The binder covers a surface of UPF0145 protein BC_1012, from Bacillus cereus, where a largely acidic helix lies beside strands bearing both hydrophobic and charged side chains.

Target: MIVTTTSGIQGKEIIEYIDIVNGEAIMGANIVRDLFASVRDVVGGRAGSYESKLKEARDIAMDEMKELAKQKGANAIVGVDVDYEVVRDGMLMVAVSGTAVRI

Starting antibody Fv: VH: QVQLVQSGAEVKKPGSSVKVSCKASGGKYSSYAISWVRQAPGQGLEYLGEVDMSWELTNYNKKFKGRVTITADKSTSTAYMELSSLRSEDTAVYYCARSYSLGGFPVRGYEYWGQGTMVTVSS VL: DVVMTQSPLSLPVTLGQPASISCRSSQSLVDKNGIIFLNWFQQRPGQSPRRLIYKASIRSSGVPDRFSGSGSGTDFTLKISRVEAEDVGVYYCMQNLQKPTTFGQGTKLEIK

Predicted structure:
């Protein structure tokens, strides 16, 4: 399945606009506090751990969005956006959205 | 791809303890929690507690009044649940279940389950 | 603790007919960002539970599209559009917003 931030896919015509699709993942407050403290005081490998946890959260959210698109009969997602928001009690939400289409 | 493999069935006497293991393997995510859920014969599902495998953060159902201890060994991707002061009412199948978790907050409920471990408490 | 109440507790259904299971929670399962922490599980006889639905309405991978979930707040529904023989088992709702995680009592689906 093609996933892109662009509104279209070069060389492919959008045959059908199916629906908006979303995915979310939440990082607990303990991990958020530790990750932000680690970034400020970076000493060796802690920076790598922070990056990998954010990437995992994003990948989880993206996989959820792709599964929703697949269930709706889409073969591509365009206009993808990734957002990071602090939510209740200092937790961090990674939210992704896009438009499920057929090409 | 994700597998949860539990230790074998156990027969215990009242007043003793049991320790059940759950080894997780596979999958593309490294951030997860292992939760423990039991089912007495013919009964529903009951949460015991959990451990976040990355930070080893635990949560316990206070119904068990400290009889449950859950630990993790990150090097073997194995979680353990120990139930002490066993009673006949603790006879149940004990399941482990896995969910995505960052900092002890499971985002999705129990997408993968172990095969279950029968624990029988009889005198 | 959040109390999860299912109805009916026993659900005999004719093959090929629809089935509907209700789940009510004692507290809202929607967080301030609109995320719904309600899950549905199927337990076939002699097997471990299997997740069918998460976030109230999202089917887990490999779950047939005859299963659907709906609802928000405190009232949720699992529907099976056409019951098949393999659907026999016990169905549970579960909330994972508040600790301890709590389950409904279960709904036993049988072919009559």
């Amino acid at each position: 399945m093609i996933v892109t931030t662009t509104s279209g896919i070069q060389g492919k015509e959008i045959i059908e606009y199916i629906d908006i699709v979303n995915g979310e993942a939440i990082m607990g407050a303990n991990i958020v506090r530790d990750l932000f403290a680690s970034v400020r005081d970076v000493v060796g490998g802690r920076a790598g751990s922070y990056e990998s946890k954010l990437k995992e959260a994003r990948d989880i959210a993206m996989d959820e969005m792709k599964e929703l698109a697949k269930q709706k009969g889409a073969n591509a997602i365009v206009g993808v956006d990734v957002d990071y928001e602090v939510v209740r009690d200092g937790m961090l939400m990674v939210a992704v959205s896009g438009t499920a289409v057929r090409i | 791809q994700v597998q949860l493999v539990q230790s074998g069935a156990e027969v215990k006497k009242p007043g003793s303890s049991v320790k059940v293991s759950c080894k997780a393997s596979g999958g593309k995510y490294s951030s997860y929690a292992i939760s423990w859920v039991r089912q007495a014969p013919g009964q529903g599902l009951e949460y015991l507690g959990e451990v976040d495998m990355s930070w080893e953060l635990t949560n316990y159902n206070k119904k068990f009044k400290g009889r449950v201890t859950i630990t993790a060994d990150k090097s073997t991707s194995t979680a353990y649940m120990e139930l002490s002061s066993l009673r006949s009412e603790d006879t149940a199948v004990y399941y482990c279940a896995r969910s995505y978790s960052l900092g002890g907050f499971p985002v999705r409920g129990y997408e993968y389950w172990g095969q279950g471990t029968m624990v029988t408490v009889s005198s | 603790d959040v109390v999860m109440t299912q109805s009916p507790l026993s659900l005999p259904v004719t093959l090929g007919q629809p089935a509907s299971i209700s789940c009510r929670s004692s507290q809202s399962l929607v967080d301030k960002n609109g995320i719904i922490f309600l899950n549905w599980f199927q337990q076939r006889p002699g097997q471990s539970p299997r997740r069918l639905i998460y976030k109230a309405s999202i089917r887990s991978s490999g779950v047939p599209d005859r299963f659907s979930g709906s609802g928000s707040g405190t009232d949720f529904t699992l529907k099976i559009s056409r019951v098949e023989a393999e659907d026999v088992g016990v169905y549970y709702c579960m909330q994972n917003l508040q600790k301890p995680t709590t389950f409904g009592q279960g709904t036993k689906l049988e072919i009559k």

All structures and binding effects described here are computed, not measured. H: and L: mark the binder's heavy and light chains, each numbered sequentially, and unprefixed residues belong to the target.

## Mutant 1

In CDR-H3, H:Leu102 touches Met27 and Ala57 and hydrogen-bonds to Gly28, backbone to backbone, while H:Phe105 contacts Ile26 and Met91. Does mutating H:leucine 102 to isoleucine and H:phenylalanine 105 to leucine do anything to binding?

Not really; the prediction is neutral, and the starting design remains the current lead. H:Ile102 adds Ile31 and Lys53 while H:Leu105 loses Ile26, possibly an even trade.

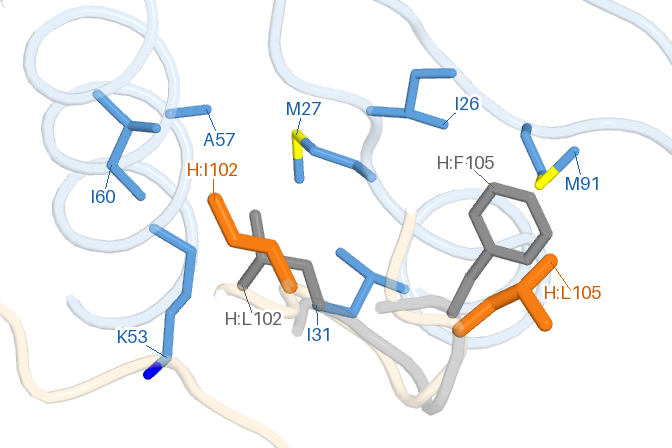
H:leucine 102 to isoleucine and H:phenylalanine 105 to leucine (old gray, new orange), with target residues including Ile26, Met27 and Met91 in blue. Only one of the repeated predictions is pictured each time, with dashes for its possible hydrogen bonds; only those that persist from model to model count as bonds in the text.

## Mutant 2

H:Val107 touches Ala25, H:Arg108 bonds to Glu64 and the Ile60 backbone, and L:Asn33 contacts Met93. How would you describe the impact of H:valine 107 to tryptophan, H:arginine 108 to tyrosine and L:asparagine 33 to arginine?

Negligible, the model suggests. The tryptophan lies along Glu24 to Ile26, the tyrosine hydrogen-bonds to Glu64, and L:Arg33 meets Ile26. Added packing may offset H:Arg108's lost salt bridge.

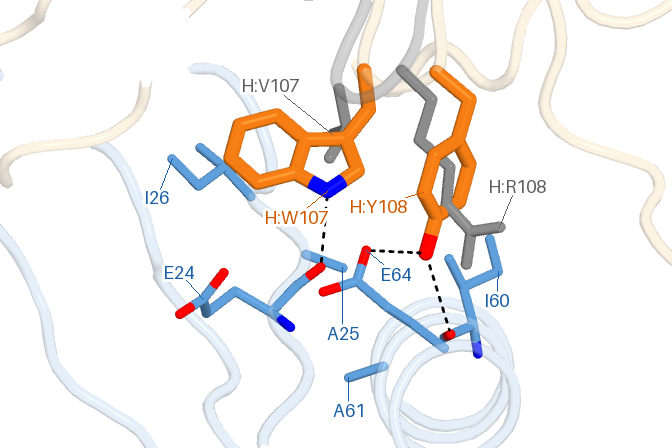
H:valine 107 to tryptophan and H:arginine 108 to tyrosine, near Ala25, Ile60 and Glu64.

## Mutant 3

H:Tyr100 in CDR-H3 rests against Ile60. In the model, does H:tyrosine 100 to tryptophan tighten or loosen the complex?

It tightens the complex, and this mutant becomes the current lead. The larger ring also reaches Ala25, Ile26 and Ala57, probably filling hydrophobic space between strand and helix.

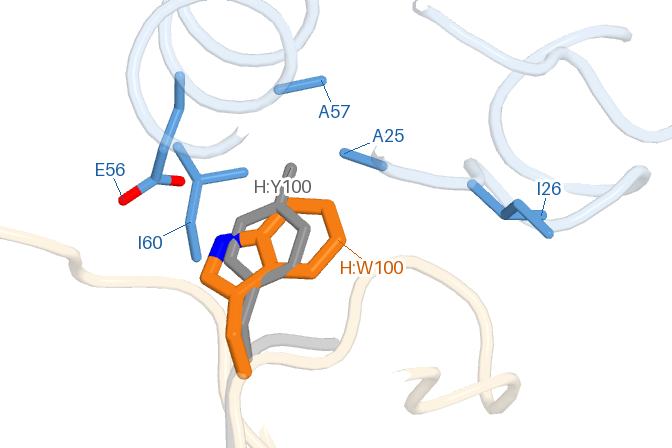
H:tyrosine 100 to tryptophan, near Ala25, Ile26, Ala57 and Ile60.

## Mutant 4

H:Gly104 has no lasting target contact. Does H:glycine 104 to serine affect binding at all?

Not appreciably, by prediction. Serine hydrogen-bonds to Asn30, but neighboring residues lose packing against Ile26, perhaps cancelling the benefit.

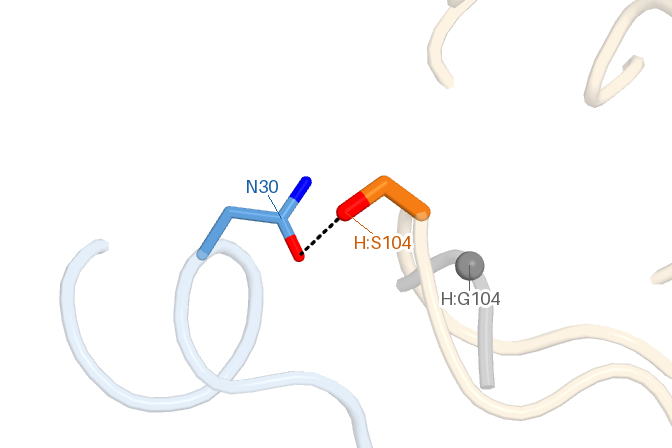
H:glycine 104 to serine, beside Asn30.

## Mutant 5

H:Tyr29 in CDR-H1 hydrogen-bonds to Asp59 and Asp63, H:Leu102 touches Met27, Ile31 and Lys53, and H:Arg108 pairs with Glu64. What is the impact of H:tyrosine 29 to phenylalanine, H:leucine 102 to isoleucine and H:arginine 108 to tyrosine?

Predicted to be negligible. H:Phe29 and H:Ile102 preserve the packing, while H:Tyr108 bonds to the backbone of Glu24 and Ala25, possibly compensating for lost polar contacts.

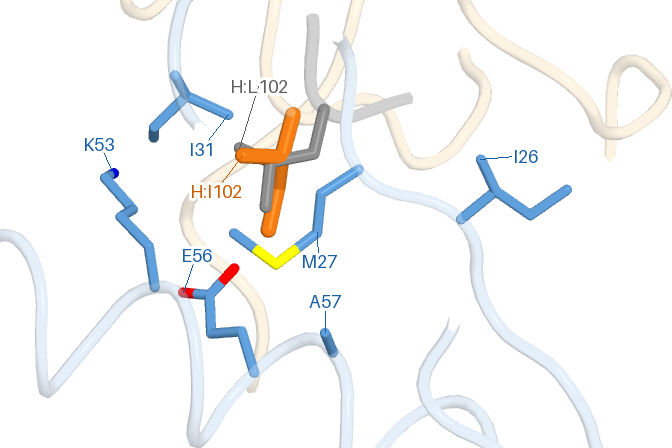
H:leucine 102 to isoleucine, near Met27, Ile31 and Lys53.

## Mutant 6

H:Trp55 in CDR-H2 contacts Ile31, Asp34, Tyr50 and Lys53. Does H:tryptophan 55 to phenylalanine tighten or loosen the complex?

Neither; modelled binding is about the same. Phenylalanine keeps all but Asp34, so a smaller aromatic ring seems sufficient.

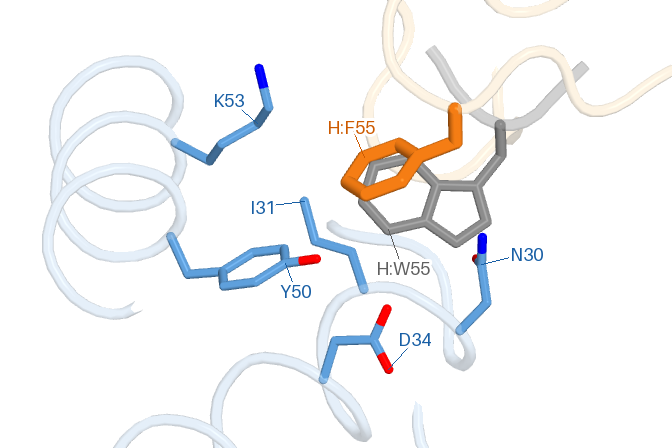
H:tryptophan 55 to phenylalanine, near Ile31, Tyr50 and Lys53.

## Mutant 7

Along the helix, H:Tyr29 bonds to Asp59 and Asp63, H:Ser30 and H:Ser31 to Glu56, and H:Arg108 to Glu64. Does binding change with H:tyrosine 29 to phenylalanine, H:serine 30 to aspartate, H:serine 31 to asparagine and H:arginine 108 to tyrosine?

Not really, according to the computation. H:Asn31 bonds to Lys53 and Glu56, but H:Asp30 puts negative charge near Glu56, and the replaced tyrosine and arginine take their helix bonds with them. These effects may balance.

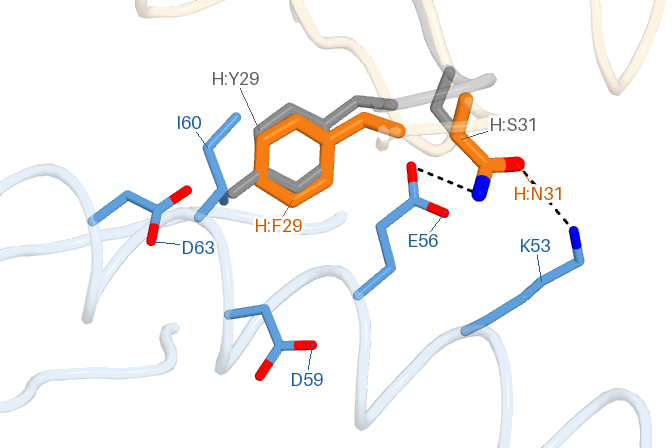
H:tyrosine 29 to phenylalanine and H:serine 31 to asparagine, near Lys53, Glu56 and Asp63.

## Mutant 8

H:Tyr29 lies on the helix, H:Leu102 touches Met27, Ile31 and Lys53, and L:Asp31 in CDR-L1 has no stable partner. How would you describe the effect of H:tyrosine 29 to phenylalanine, H:leucine 102 to isoleucine and L:aspartate 31 to tyrosine?

Slightly positive, by prediction, and all three enter the current lead. L:Tyr31 meets Ile26, Val87 and Arg88, while the heavy-chain replacements retain their packing. The new strand contact plausibly helps, though it is not tested alone.

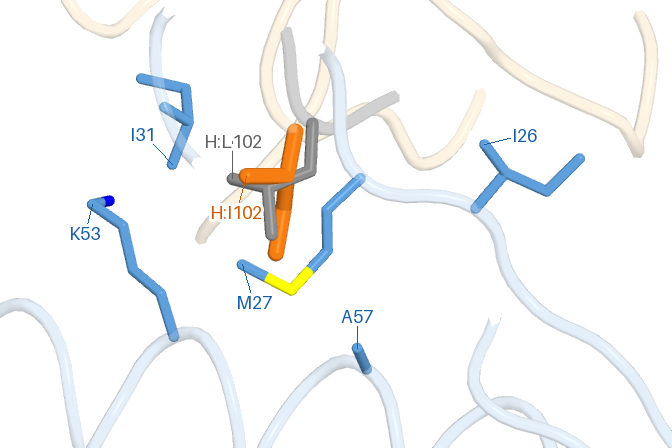
H:leucine 102 to isoleucine, near Met27, Ile31 and Ala57.

## Mutant 9

L:Lys32 touches Val87 and L:Asn33 contacts Glu85 and Met93; H:Tyr110 and L:Thr101 lack consistent contacts. Do H:tyrosine 110 to phenylalanine, L:lysine 32 to phenylalanine, L:asparagine 33 to arginine and L:threonine 101 to proline tighten or loosen the modelled complex?

They tighten it, and all four are carried forward. L:Phe32 covers Glu85, Val87 and Met93, and L:Arg33 forms salt bridges with Asp83 and Glu85. The other two remain off the target, so the CDR-L1 pair is the likelier cause.

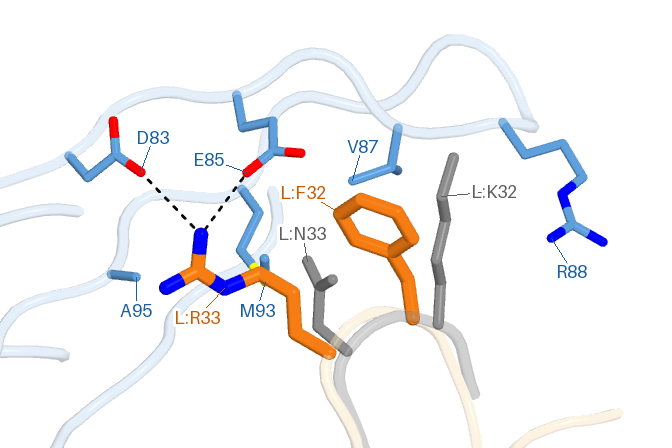
L:asparagine 33 to arginine and L:lysine 32 to phenylalanine, near Asp83, Glu85, Val87 and Met93.

## Mutant 10

H:Trp55 touches Ile31 and Tyr50, and L:Ile35 touches Glu24. Do H:tryptophan 55 to arginine and L:isoleucine 35 to arginine do anything to binding?

Yes, they weaken predicted binding. The arginines pair with Asp34 and Glu24 respectively, but the Tyr50 contact disappears. Salt bridges may not repay the lost aromatic packing and the cost of stripping water from charges.

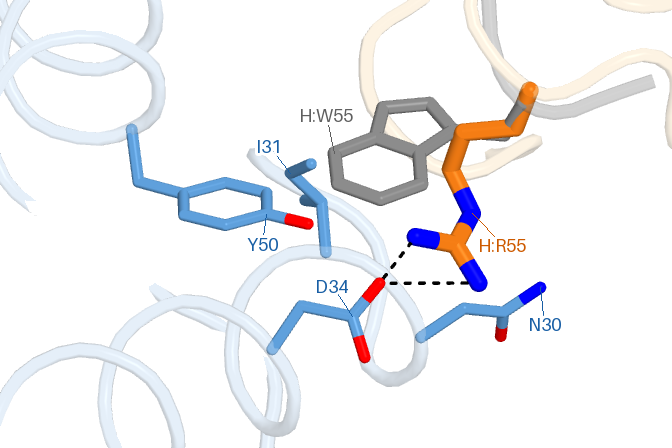
H:tryptophan 55 to arginine, near Ile31, Asp34 and Tyr50.

## Mutant 11

H:Phe29 lies on the helix, H:Trp55 contacts Ile31 and Tyr50, H:Ile102 holds Met27 and Gly28, and H:Arg108 grazes Ile60 and Glu64. What is the impact of H:phenylalanine 29 to aspartate, H:tryptophan 55 to arginine, H:isoleucine 102 to aspartate and H:arginine 108 to tryptophan?

Strongly negative, the model predicts. H:Asp29 approaches Glu56, H:Arg55 nears the target's Arg33 and Lys53, and H:Asp102 trades its packing and Gly28 bond for a bond to Asn30. Repulsion and lost packing probably overwhelm H:Trp108's closer helix contact.

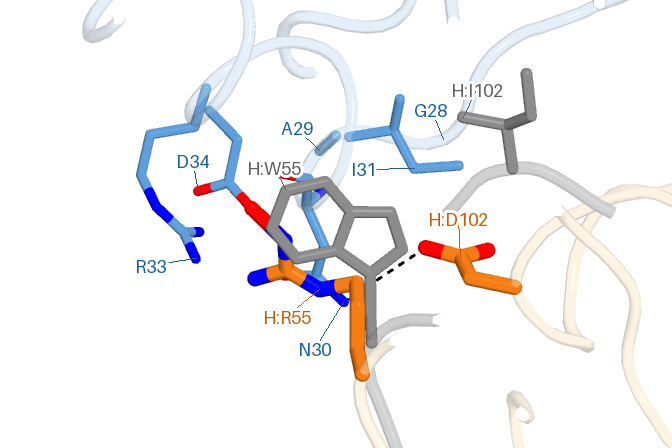
H:isoleucine 102 to aspartate and H:tryptophan 55 to arginine, near Gly28, Asn30 and Asp34, with the old binder overlaid on the new pose.

## Mutant 12

H:Ser54 bonds to Lys53, H:Ile102 touches Met27 and Ala57, H:Phe105 contacts Ile26 and Met91, and L:Arg33 pairs with Asp83 and Glu85. Do H:serine 54 to aspartate, H:isoleucine 102 to valine, H:phenylalanine 105 to proline and L:arginine 33 to asparagine tighten or loosen the complex?

Neither, in the model. Valine and proline retain most of the packing, and a salt bridge from H:Asp54 to Lys53 may compensate for those the light chain loses.

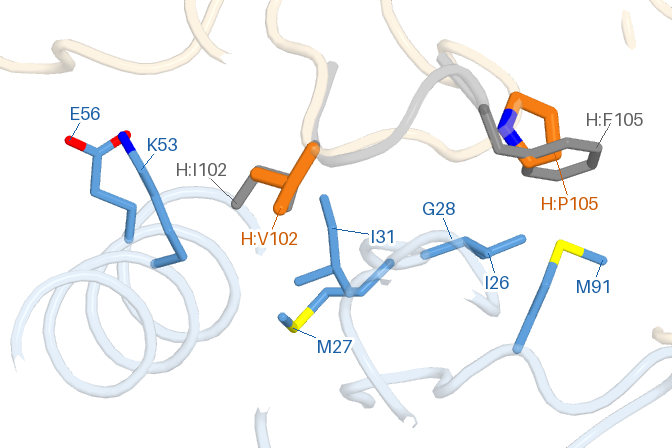
H:isoleucine 102 to valine and H:phenylalanine 105 to proline, near Ile26, Met27 and Met91.

## Mutant 13

H:Phe105 sits against Ile26 and Met91. Does H:phenylalanine 105 to tyrosine alter binding at all?

Not really; it is computed to be neutral. Tyrosine keeps only Met91, much as leucine does, suggesting a tolerant position.

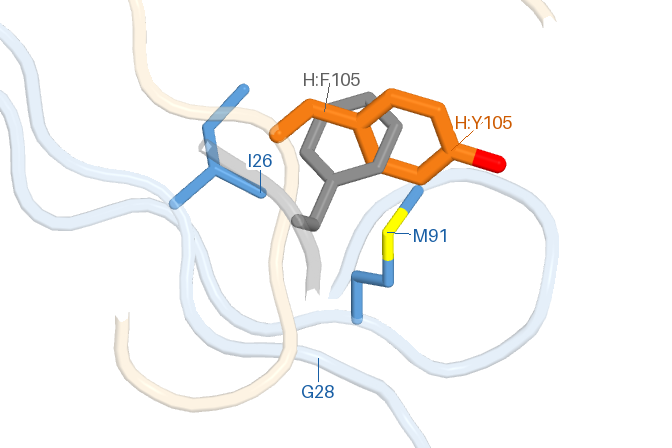
H:phenylalanine 105 to tyrosine, near Ile26, Gly28 and Met91.

## Mutant 14

H:Ser31 hydrogen-bonds to Lys53 and Glu56. How would you describe the impact of H:serine 31 to glutamine?

Negative, by prediction. Glutamine's side chain still bonds to Glu56, but the backbone bond and the Lys53 contact vanish. Since asparagine is tolerated in mutant 7, glutamine may simply be too long.

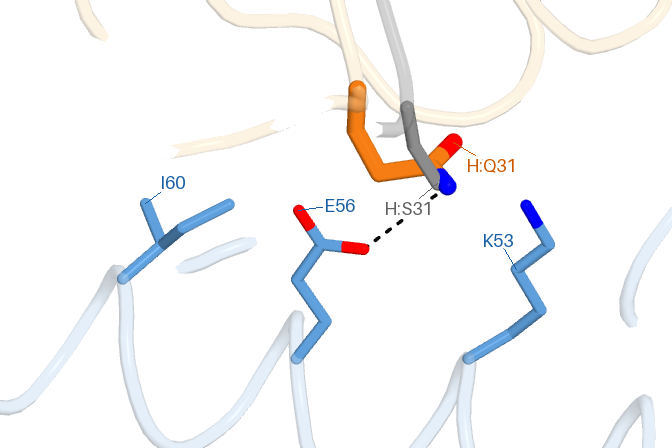
H:serine 31 to glutamine, near Lys53, Glu56 and Ile60.

## Mutant 15

H:Trp100 now touches Ile60, and H:Val107 touches Ala25. In the model, do H:tryptophan 100 to tyrosine and H:valine 107 to tryptophan tighten or loosen the complex?

They tighten it, and both join the current lead. H:Tyr100 keeps Ile60, while H:Trp107 covers Glu24, Ala25, Ile26 and Ile60 and bonds to the Glu24 backbone. This pairing may fill the space between strand and helix better, though H:Trp107 brings no net gain with its partners in mutant 2.

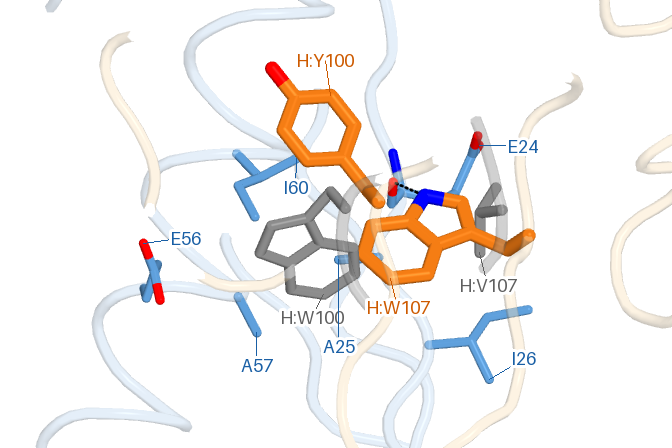
H:valine 107 to tryptophan and H:tryptophan 100 to tyrosine, near Glu24, Ile26 and Ile60.

## Mutant 16

L:Arg33 pairs with Asp83 and Glu85 and touches Met93. Does L:arginine 33 to asparagine alone do anything to binding?

Yes, predicted binding weakens. Asparagine keeps Met93 but loses the salt bridges, and neighboring L:Phe32 loses packing. Arginine therefore seems useful when it reaches these acids, which it does not in mutant 2.

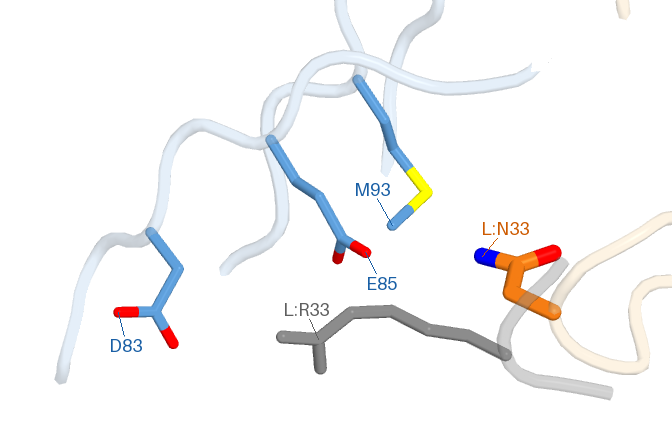
L:arginine 33 to asparagine, near Asp83, Glu85 and Met93.

## Mutant 17

H:Phe29 lies on the helix, H:Ile102 touches Met27 and Ala57, L:Ile35 contacts Glu24 and Met93, and L:Leu97 has no regular partner. What is the impact of H:phenylalanine 29 to tyrosine, H:isoleucine 102 to glycine, L:isoleucine 35 to lysine and L:leucine 97 to glutamine?

Expected to be negligible. Glycine loses packing but keeps the Gly28 backbone bond, and L:Gln97 only brushes Arg88. New bonds from H:Tyr29 to Asp59 and Asp63, and from L:Lys35 to Glu24, may compensate.

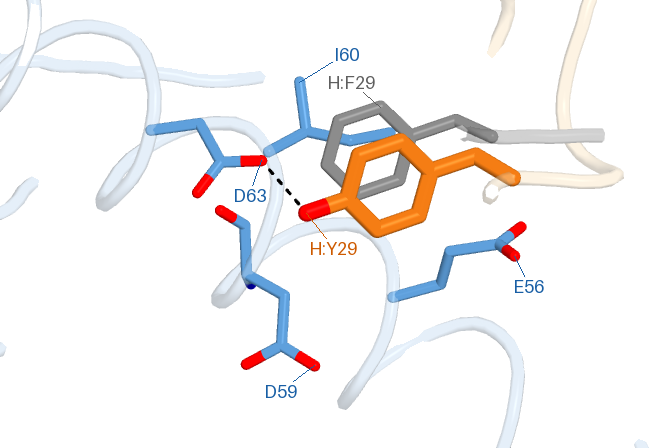
H:phenylalanine 29 to tyrosine, near Glu56, Asp59, Ile60 and Asp63.

## Mutant 18

H:Trp55 contacts Ile31, Tyr50 and Lys53, while H:Ile102 touches Met27 and Ala57. Do H:tryptophan 55 to isoleucine and H:isoleucine 102 to tryptophan tighten or loosen the modelled complex?

They loosen it. H:Trp102 spreads onto Ala25, Glu56 and Ile60, but H:Ile55 keeps only Ile31, and H:Ser31 and H:Ser54 release Lys53. Either the missing ring or the added bulk could be responsible.

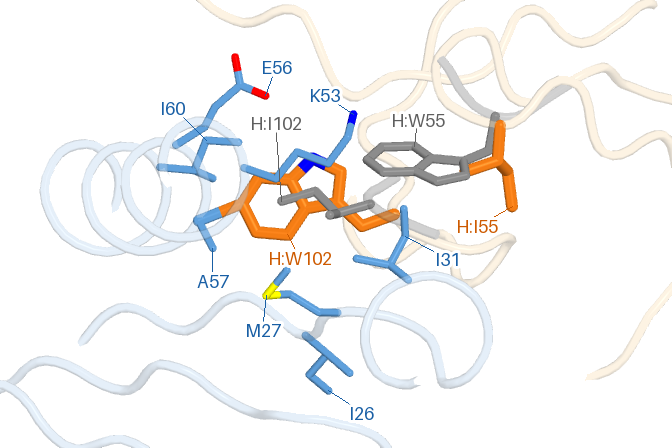
H:isoleucine 102 to tryptophan and H:tryptophan 55 to isoleucine, near Met27, Ile31 and Lys53.

## What the target wants

Mutant 15 is the best design overall. Its predicted binding is far better than that of the start, with moderate confidence in the modelled interface.

Final design: VH: QVQLVQSGAEVKKPGSSVKVSCKASGGKFSSYAISWVRQAPGQGLEYLGEVDMSWELTNYNKKFKGRVTITADKSTSTAYMELSSLRSEDTAVYYCARSYSIGGFPWRGFEYWGQGTMVTVSS VL: DVVMTQSPLSLPVTLGQPASISCRSSQSLVYFRGIIFLNWFQQRPGQSPRRLIYKASIRSSGVPDRFSGSGSGTDFTLKISRVEAEDVGVYYCMQNLQKPPTFGQGTKLEIK

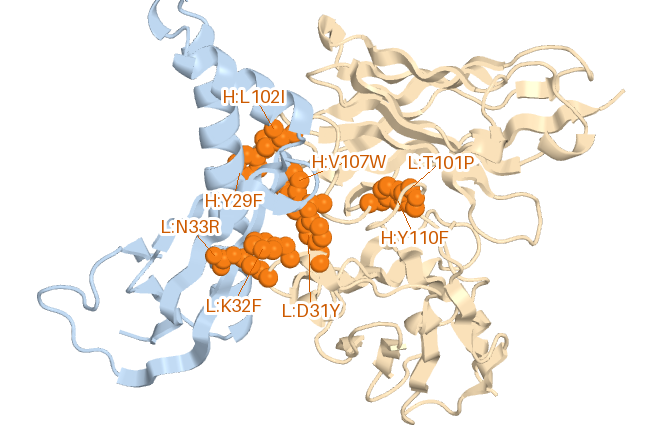
The whole final complex, target pale blue and binder pale orange, with side chains that differ from the start as orange spheres.

Along the helices, the predictions favor aromatic rings at H:29 and H:55 and short polar residues at H:30, H:31 and H:54, facing Glu56 and Lys53. Between helix and strand they favor a tryptophan, best as H:Trp107 beside H:Tyr100. H:102 suits a modest aliphatic residue whose backbone bonds to Gly28, while H:105 accepts varied side chains against Met91. On the strands, they favor aromatics at L:31 and L:32, although neither is tested alone, and L:Arg33 reaching Asp83 and Glu85.

The predictions disfavor glutamine at H:31 and removing L:Arg33 without compensation. From combined mutations only, they also argue against nonaromatic residues at H:55, aspartate or tryptophan at H:102, and trading hydrophobic packing for charge, especially beside a like charge.